Interviewer: The target is a 4-vinyl reductase 4VR domain-containing protein from unclassified Gemmatimonadota.

Target sequence: MPMPARSSRRRRRSACRSSTRPNSCAAHAPNPKLASHMSASAHPTAATDGLTIGRGALRQLHHSLLRDAADRAVAILQEAGFAAGEGVYQSFCAWLPLETGVPRPEELDAGQMSGVLSAFFQAHGWGTVTVALLGSAALSVDSEDWVEAEPGSAETPMCFFSAGMLSDFLGRLSGEPVAVMEVECRSKHDARCRFLSASPDTLNAVYEEMTKGTGYGEALGAGA

Starting minibinder: MDLPYPNGINPDEGAVLIPKADDDEGVREELSEYLAERGKSIDDFEIESYVNSGDTSFVNIRRR

Predicted complex (target, then binder):
């Protein structure tokens, strides 16, 4: 199996539509060009431009923004992450049928989701993940090796680019707007990064309870 | 005591996710509808920045 050219060949008639969803589904005509990636190989993607940069460049940009842009740094990183999500999602759509045989993300079932997403993010240099329900209304995305975290480097969660990226990515995957916040972070000495994802209204309610001192798990009605 | 920085949630604290609009006026219209559904007025907020991706706008706002 040729490693360097695992291009996607998927076509599709997709079935996009509806209310407040992210607009495109996996059935884009998959042609394309480069996807962003952390490996030595380029993958074609539909309609988006990708480029390869090393982790050091992203890390330095992250540090420089936090140092120099003060209270705008978080918004800048989250916006850039959100803008990056389309390319990441298109890479996922191209990667999925070749590596798993599942033709489109809409055909993944809940039992496959965590393993497939982990393999994808790991192959593209982000890290491995575990995805699980937390309570009845949120998903956690957990990682012990997430690329954006710098262990022990901060006193607050710091994976703002990833939160934006996951918001766009998971919104496209689910077909509905998805908000994300990182509630545990390896940069803040936690053992893992944990991103909570849910509808904006659900996540807003969780955030409001946290401002009152309630833990996010209790706010979601989940166990510890 | 530091809380996580939210993404795409309650407009009093950062950003919201709304349907994509093609220009500043359109973003303001979509944001106005979003806020009205939640009992808020766009006149109480300033749009700081936004980015579009697909059919969604990620819009940073701040209460005036």
């Amino acid at each position: 199996m040729p490693m360097p050219a695992r291009s996607s060949r998927r076509r599709r008639r997709s079935a996009c539509r509806s209310s407040t969803r992210p607009n495109s589904c996996a059935a884009h005509a998959p042609n394309p060009k480069l996807a962003s990636h952390m490996s030595a190989s380029a993958h074609p993607t539909a309609a988006t431009d990708g480029l390869t940069i090393g982790r050091g460049a992203l890390r330095q940009l992250h540090h420089s923004l936090l140092r120099d842009a003060a209270d705008r740094a978080v918004a800048i990183l989250q916006e850039a992450g959100f803008a990056a999500g389309e390319g990441v999602y298109q890479s996922f759509c191209a990667w999925l049928p070749l590596e798993t045989g599942v033709p489109r993300p809409e055909e993944l079932d809940a039992g496959q989701m965590s393993g497939v997403l982990s393999a994808f993010f790991q192959a593209h240099g982000w890290g491995t993940v575990t995805v699980a329900l937390l309570g009845s209304a949120a998903l956690s995305v957990d990682s012990e090796d997430w690329v954006e975290a710098e262990p022990g480097s901060a006193e607050t969660p710091m994976c703002f680019f990833s939160a934006g990226m996951l918001s766009d990515f998971l919104g496209r995957l689910s077909g509905e707007p998805v908000a994300v916040m990182e509630v545990e972070c390896r940069s803040k000495h936690d053992a893992r990064c944990r991103f909570l994802s849910a509808s904006p209204d659900t996540l807003n309610a969780v955030y409001e309870e946290m401002t009152k001192g309630t833990g996010y798990g209790e706010a979601l009605g989940a166990g510890a | 005591m530091d809380l996580p920085y939210p993404n795409g949630i309650n407009p009093d604290e950062g950003a919201v996710l709304i349907p994509k609009a093609d220009d500043d006026e359109g973003v303001r219209e979509e944001l106005s509808e979003y806020l009205a559904e939640r009992g808020k007025s766009i006149d109480d907020f300033e749009i700081e920045s936004y980015v579009n991706s697909g059919d969604t706008s990620f819009v940073n706002i701040r209460r005036r």

All structures and binding outcomes here are computed, not measured.

The first round changes the binder's Y to L at position 5, N to I at position 7 and G to S at position 54. What happens?

Designer: Predicted binding is greatly reduced, so the start remains the parent sequence. In the binder's N-terminal loop, Y5 lies against target V74 and F160, and N7 hydrogen-bonds to the backbone of target V180. After the swaps the binder shifts: L5 meets target P157 and M210, while I7 trades the V180 bonds for a backbone bond to target Q78. Position 54 only grazes the target either way. The rearranged loop may be the cost, but no swap is isolated.

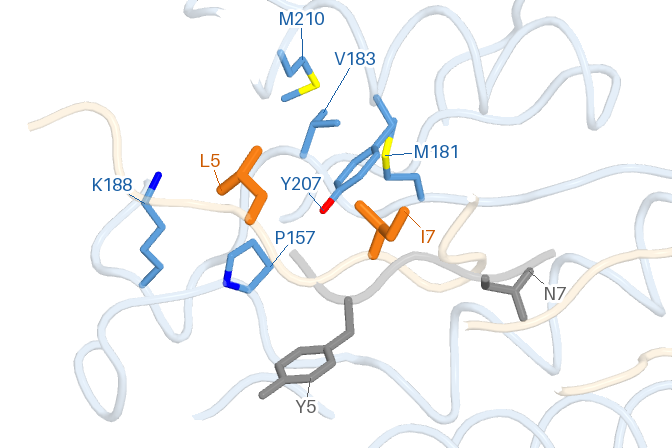
Y to L at position 5 and N to I at position 7, with the old binder overlaid on the new pose, old side chains gray, new ones orange, and target residues including P157, M181, Y207 and M210 blue. Here and below, any dashes link polar atoms that lie close in one sampled model; the text counts only contacts that most of the models share.

Interviewer: What about E to M at position 13?

Designer: It ranks worse. E13, on the binder's first strand, only brushes target Y207. Methionine rests against target D71, but the pose moves, and binder L3, Y5 and L17 each lose some packing. The new contacts apparently don't compensate.

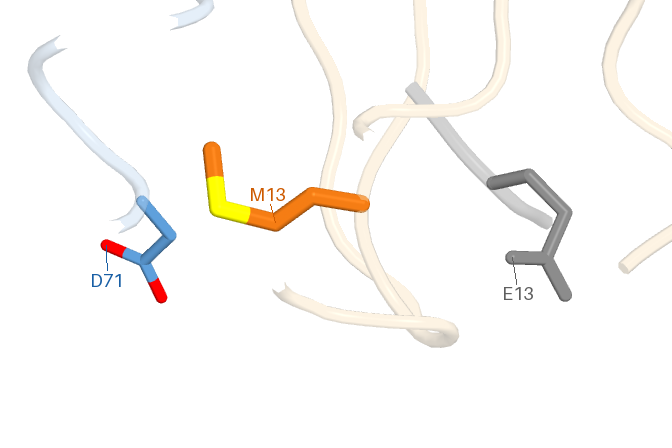
E to M at position 13, overlaid on the new pose beside target D71.

Interviewer: And F to Y at position 58?

Designer: Predicted binding is essentially unchanged, and the parent sequence keeps F58. Either ring, on the third strand, sits against target Q78, E79 and F82, so the added hydroxyl seems to offer little.

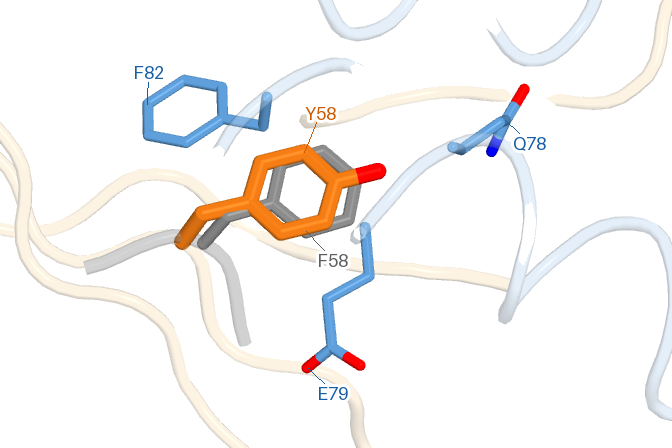
F to Y at position 58, with target Q78, E79 and F82.

Interviewer: What does N to H at position 60 do?

Designer: It is predicted to bind better and becomes the parent sequence. N60, also on the third strand, hydrogen-bonds to target E79. Histidine keeps that bond, adds one to target Q78, and packs against target A75 and E79. A compact polar ring probably suits this helix by supplying both surface contact and hydrogen bonds.

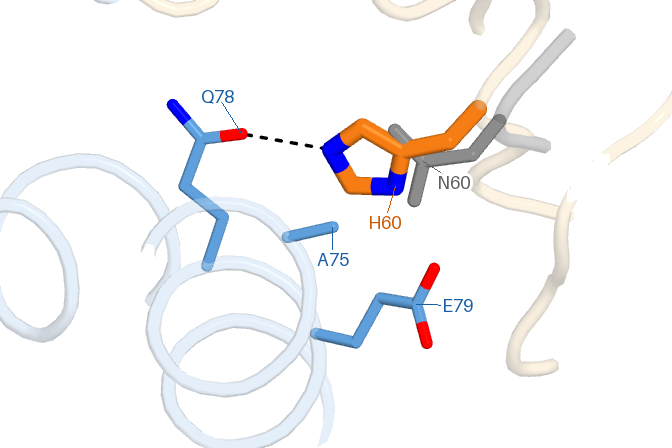
N to H at position 60, with target A75, Q78 and E79.

Interviewer: And H to L at position 60?

Designer: That ranks far worse, so H60 stays. Leucine still touches target A75 and E79, but its side chain cannot hydrogen-bond to Q78 or E79, and the binder moves. This suggests that packing alone is insufficient here.

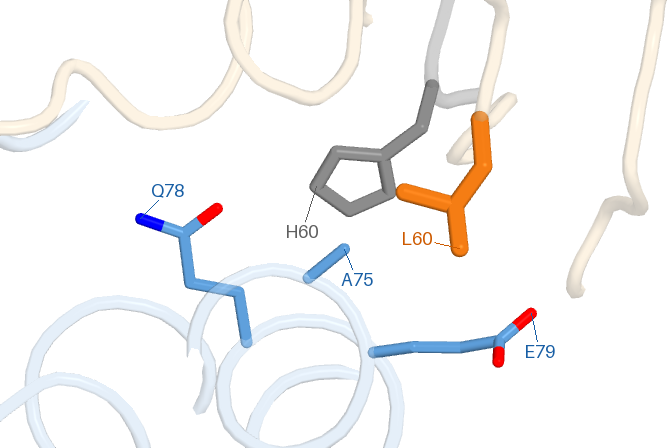
H to L at position 60, with target A75, Q78 and E79.

Interviewer: How does M to R at position 1 fare?

Designer: It ranks about the same and isn't kept. The binder's M1 has no stable contact, and arginine merely skims target T156, so its charge appears to go unused.

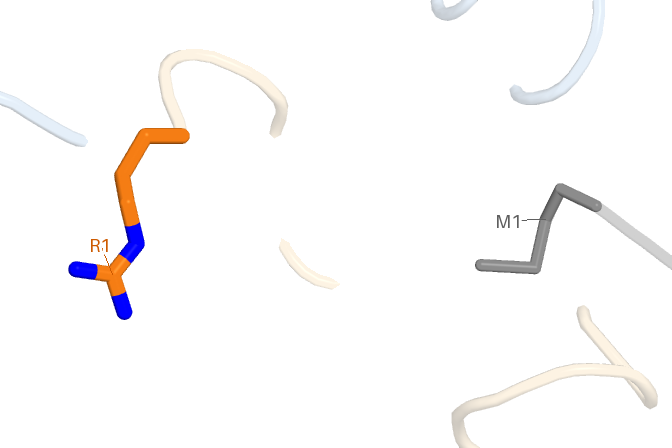
M to R at position 1, overlaid on the new pose, with no target residue near enough to draw.

Interviewer: The next round combines N to H at position 7, S to H at position 49 and D to E at position 55. The result?

Designer: It is predicted to bind much more weakly, and the swaps are dropped. In this parent sequence N7 only grazes target Q78, whereas H7 packs there and bonds to the backbone of target V180. On the second strand, H49 keeps serine's hydrogen bond to target E79 and adds packing. Loop position 55 makes no lasting contact either way. The pose shifts, but these contacts don't explain the loss.

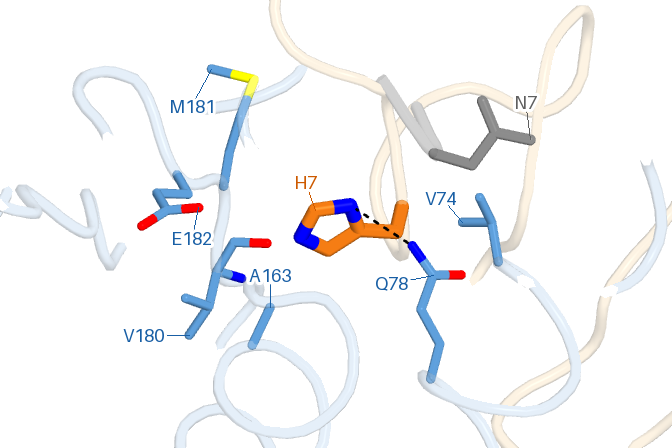
N to H at position 7, with target residues including Q78 and V180.

Interviewer: What about P to F at position 6, L to E at position 17 and F to W at position 58?

Designer: The design ranks far worse and is set aside. In the parent sequence, P6 rests on target Y207, L17 on target F82 and P177, and F58 on target Q78, E79 and F82. The variant cannot be placed reliably, so its contacts are unknown. A charge in leucine's hydrophobic spot is a plausible problem, though either larger ring could also contribute.

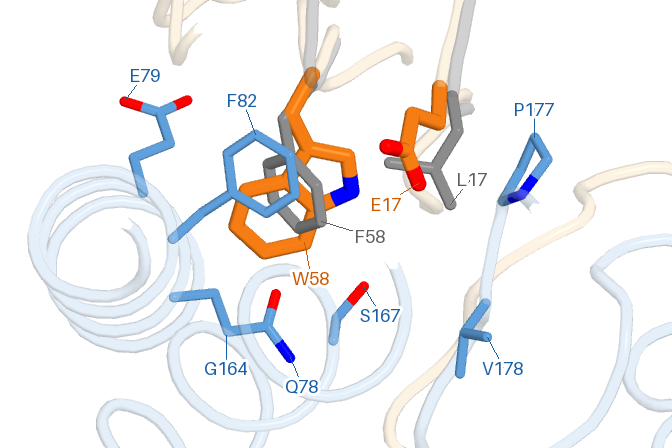
L to E at position 17 and F to W at position 58, with target residues including Q78, E79, F82 and P177.

Interviewer: And E to N at position 33, S to E at position 53 and D to Q at position 55?

Designer: Predicted binding is reduced, so none is kept. Binder positions 33 and 55 have no steady partner before or after. S53, on the second strand, touches target F82 and hydrogen-bonds to target D168 and R172. In a shifted pose, glutamate forms a salt bridge with R172, but loses the D168 bond and approaches the target's negatively charged E86. A small neutral hydroxyl may suit these mixed charges better, although this swap isn't tested alone.

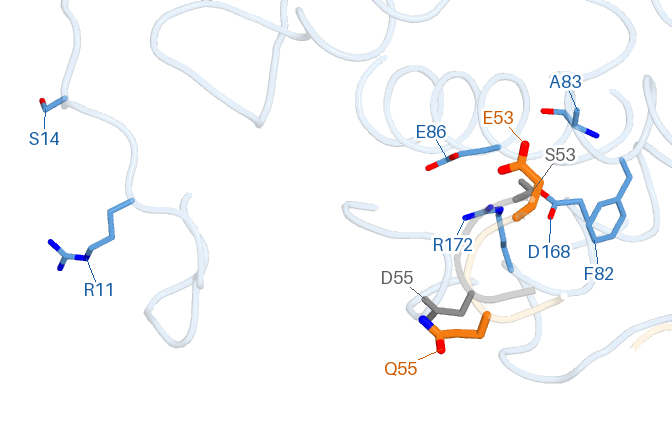
S to E at position 53 and D to Q at position 55, with target residues including F82, E86, D168 and R172.

Interviewer: What comes of P to I at position 6, N to T at position 7 and H to R at position 60?

Designer: They are predicted to bind far worse together, and the parent sequence stands. I6 keeps proline's contact with target Y207 and adds M181. T7 gains hydrogen bonds to target S167 and V180. R60 still bonds to target Q78 and forms a salt bridge with E79, though it no longer packs against E79. Losing proline's stiffness or histidine's fit might matter, but the contacts give no clear explanation.

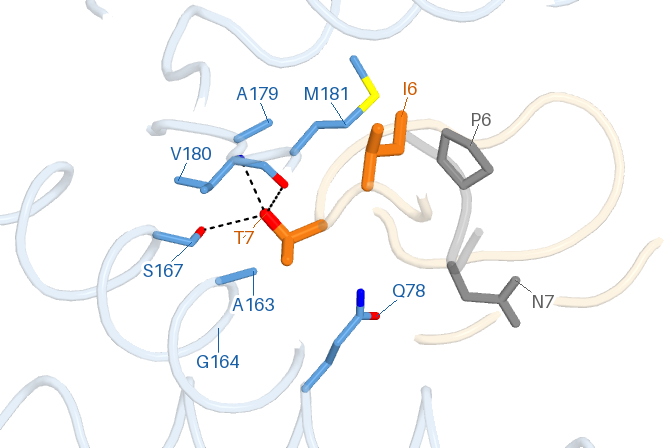
P to I at position 6 and N to T at position 7, overlaid on the new pose near target S167, V180 and M181.

Interviewer: How about L to I at position 17?

Designer: It is predicted to bind more weakly, so L17 stays. This first-strand leucine lies against target F82 and P177, while isoleucine meets target A179 instead. The pose changes, and binder T56 also loses target F82. Branching nearer the backbone probably fits this patch less well, despite similar hydrophobicity.

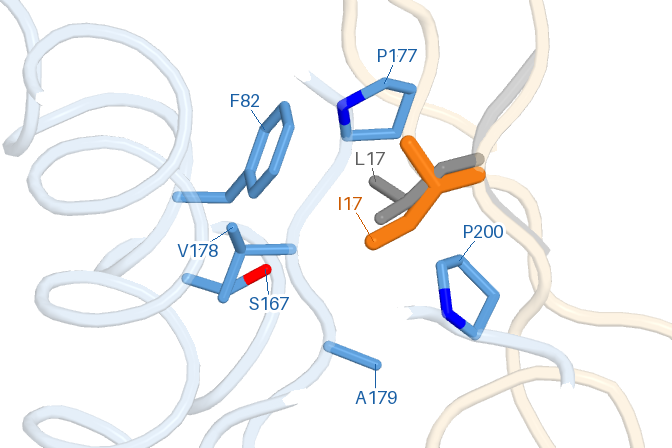
L to I at position 17, with target residues including F82, P177 and A179.

Interviewer: And G to P at position 8?

Designer: Predicted binding is improved, making this the parent sequence. G8 has no consistent contact, whereas proline settles against target T156 and F160. As the binder shifts, its P4 reaches target N204, and its Y5 hydrogen-bonds to target S167 and the V180 backbone. Proline may help both by covering nonpolar surface and by stiffening the loop.

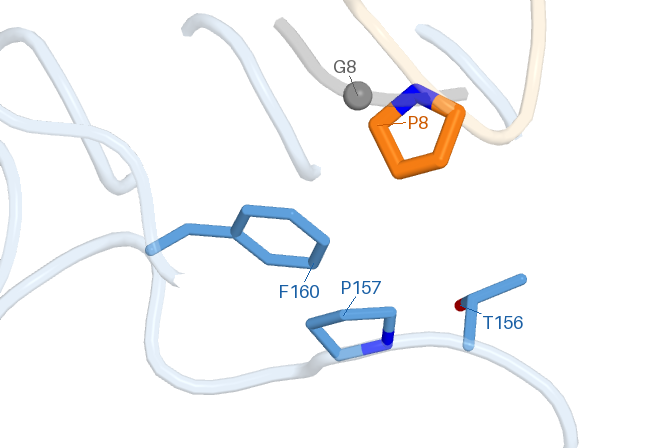
G to P at position 8, with target T156, P157 and F160.

Interviewer: What does H to Y at position 60 do?

Designer: It ranks far worse and is dropped. Tyrosine keeps only the contact with target A75, losing histidine's bonds to target Q78 and E79. The binder moves, and its P4 and Y5 lose contacts too. The longer ring probably cannot put its polar group where histidine does.

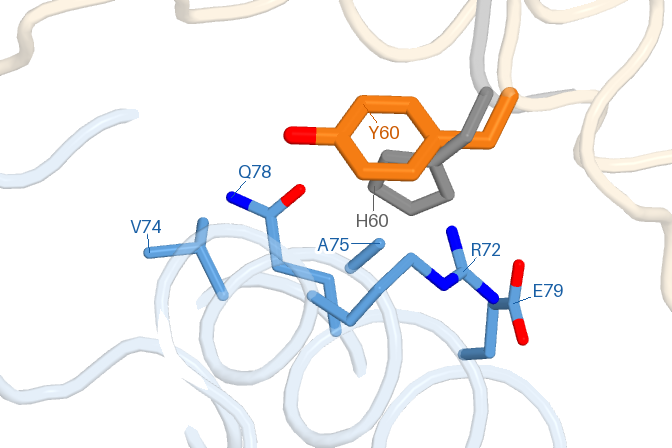
H to Y at position 60, with target residues including A75, Q78 and E79.

Interviewer: What about D to I at position 2, Y to F at position 5 and Y to W at position 50?

Designer: This design is predicted to bind more tightly, and all three swaps enter the parent sequence. Binder D2 sits against target E208, another negative charge. Isoleucine removes that likely repulsion and packs against target Y207 and E208. F5 gives up tyrosine's hydrogen bonds but lies against target S167, A179 and V180. Position 50, on the second strand, hardly reaches target E79 with either ring, and binder E48 loses its salt bridge to target R72. Charge relief is a reasonable explanation, but no single swap can take the credit.

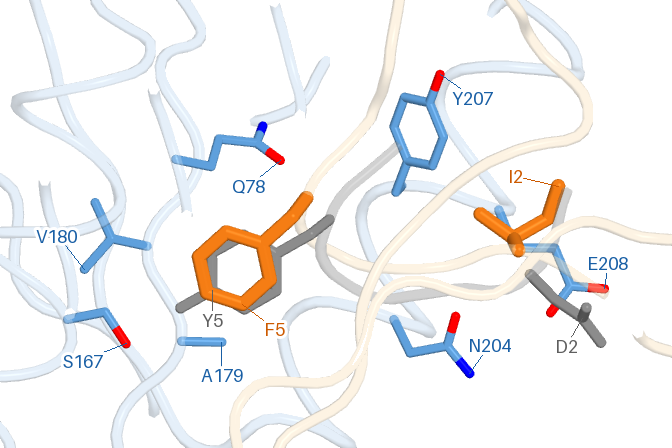
D to I at position 2 and Y to F at position 5, with target residues including S167, V180, Y207 and E208.

Interviewer: And L to Y at position 3, F to Y at position 5 and H to N at position 60?

Designer: Predicted binding is sharply reduced, so none carries forward. Y3 keeps leucine's backbone bond to target N204, and Y5 regains bonds to target S167 and V180. N60 touches only target A75, without histidine's bonds to Q78 and E79. Binder I2 also loses its packing, and binder E13 its salt bridge to target R72. The earlier single swap at position 60 points to losing histidine as one likely cause.

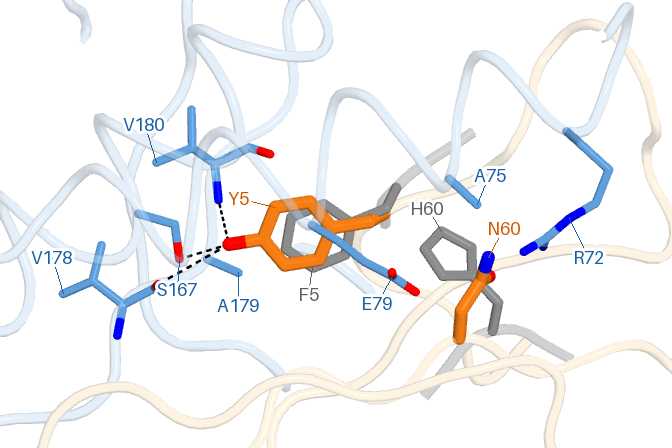
F to Y at position 5 and H to N at position 60, with target residues including A75, E79, S167 and V180.

Interviewer: How do L to F at position 3, I to L at position 9 and N to S at position 52 fare?

Designer: Predicted binding is about the same, and the swaps aren't kept. F3 loses the backbone bond to target N204, L9 touches target D71 and V74 just as isoleucine does, and position 52 goes from no stable contact to grazing target F82. The effects may be small or may cancel.

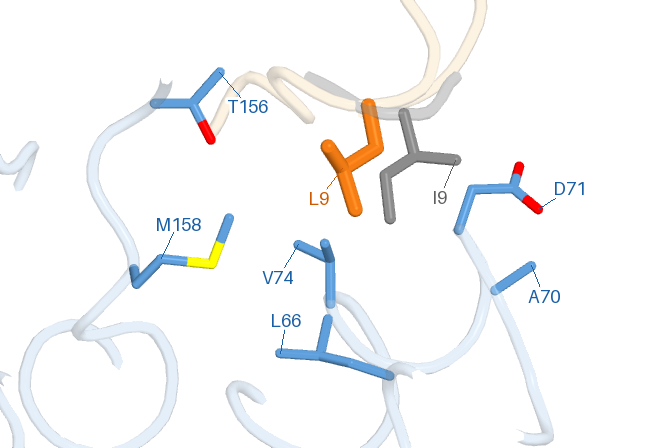
I to L at position 9, with target residues including D71 and V74.

Interviewer: Which design ranks best overall?

Designer: The one carrying I2, F5, P8, W50 and H60. It ranks far better than the start, with a confidently predicted interface.

Final sequence: MILPFPNPINPDEGAVLIPKADDDEGVREELSEYLAERGKSIDDFEIESWVNSGDTSFVHIRRR

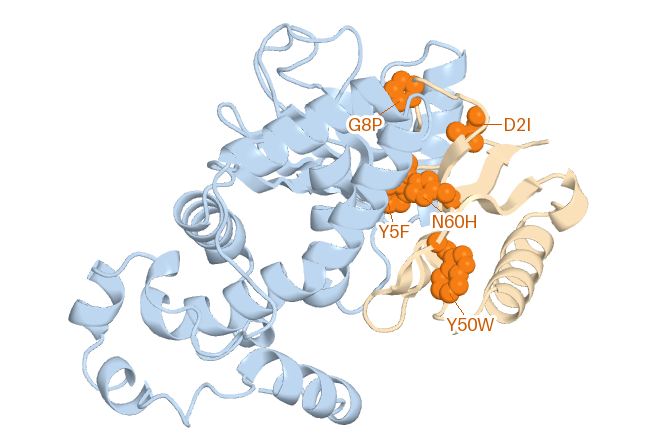
The final complex, with the target pale blue, the binder pale orange and side chains that differ from the start as orange spheres.

Interviewer: So what does this target want from a binder?

Designer: On the binder's strands, the predictions favor L17, V51, T56 and F58 clustered around target F82, with small hydroxyls at 49 and 53 bonding to charged target residues. They favor histidine at 60, which packs while hydrogen-bonding to target Q78 and E79. In the binder's loop they favor proline at 8 against target T156 and F160 and, less certainly, a nonpolar residue at 2, an aromatic ring at 5 and proline at 6.

They disfavor leucine, tyrosine or asparagine at binder position 60, isoleucine at 17 and methionine at 13, where glutamate ends up paired with target R72. Acidic side chains beside target E86 or E208 also look unfavorable, though that evidence comes only from combined swaps.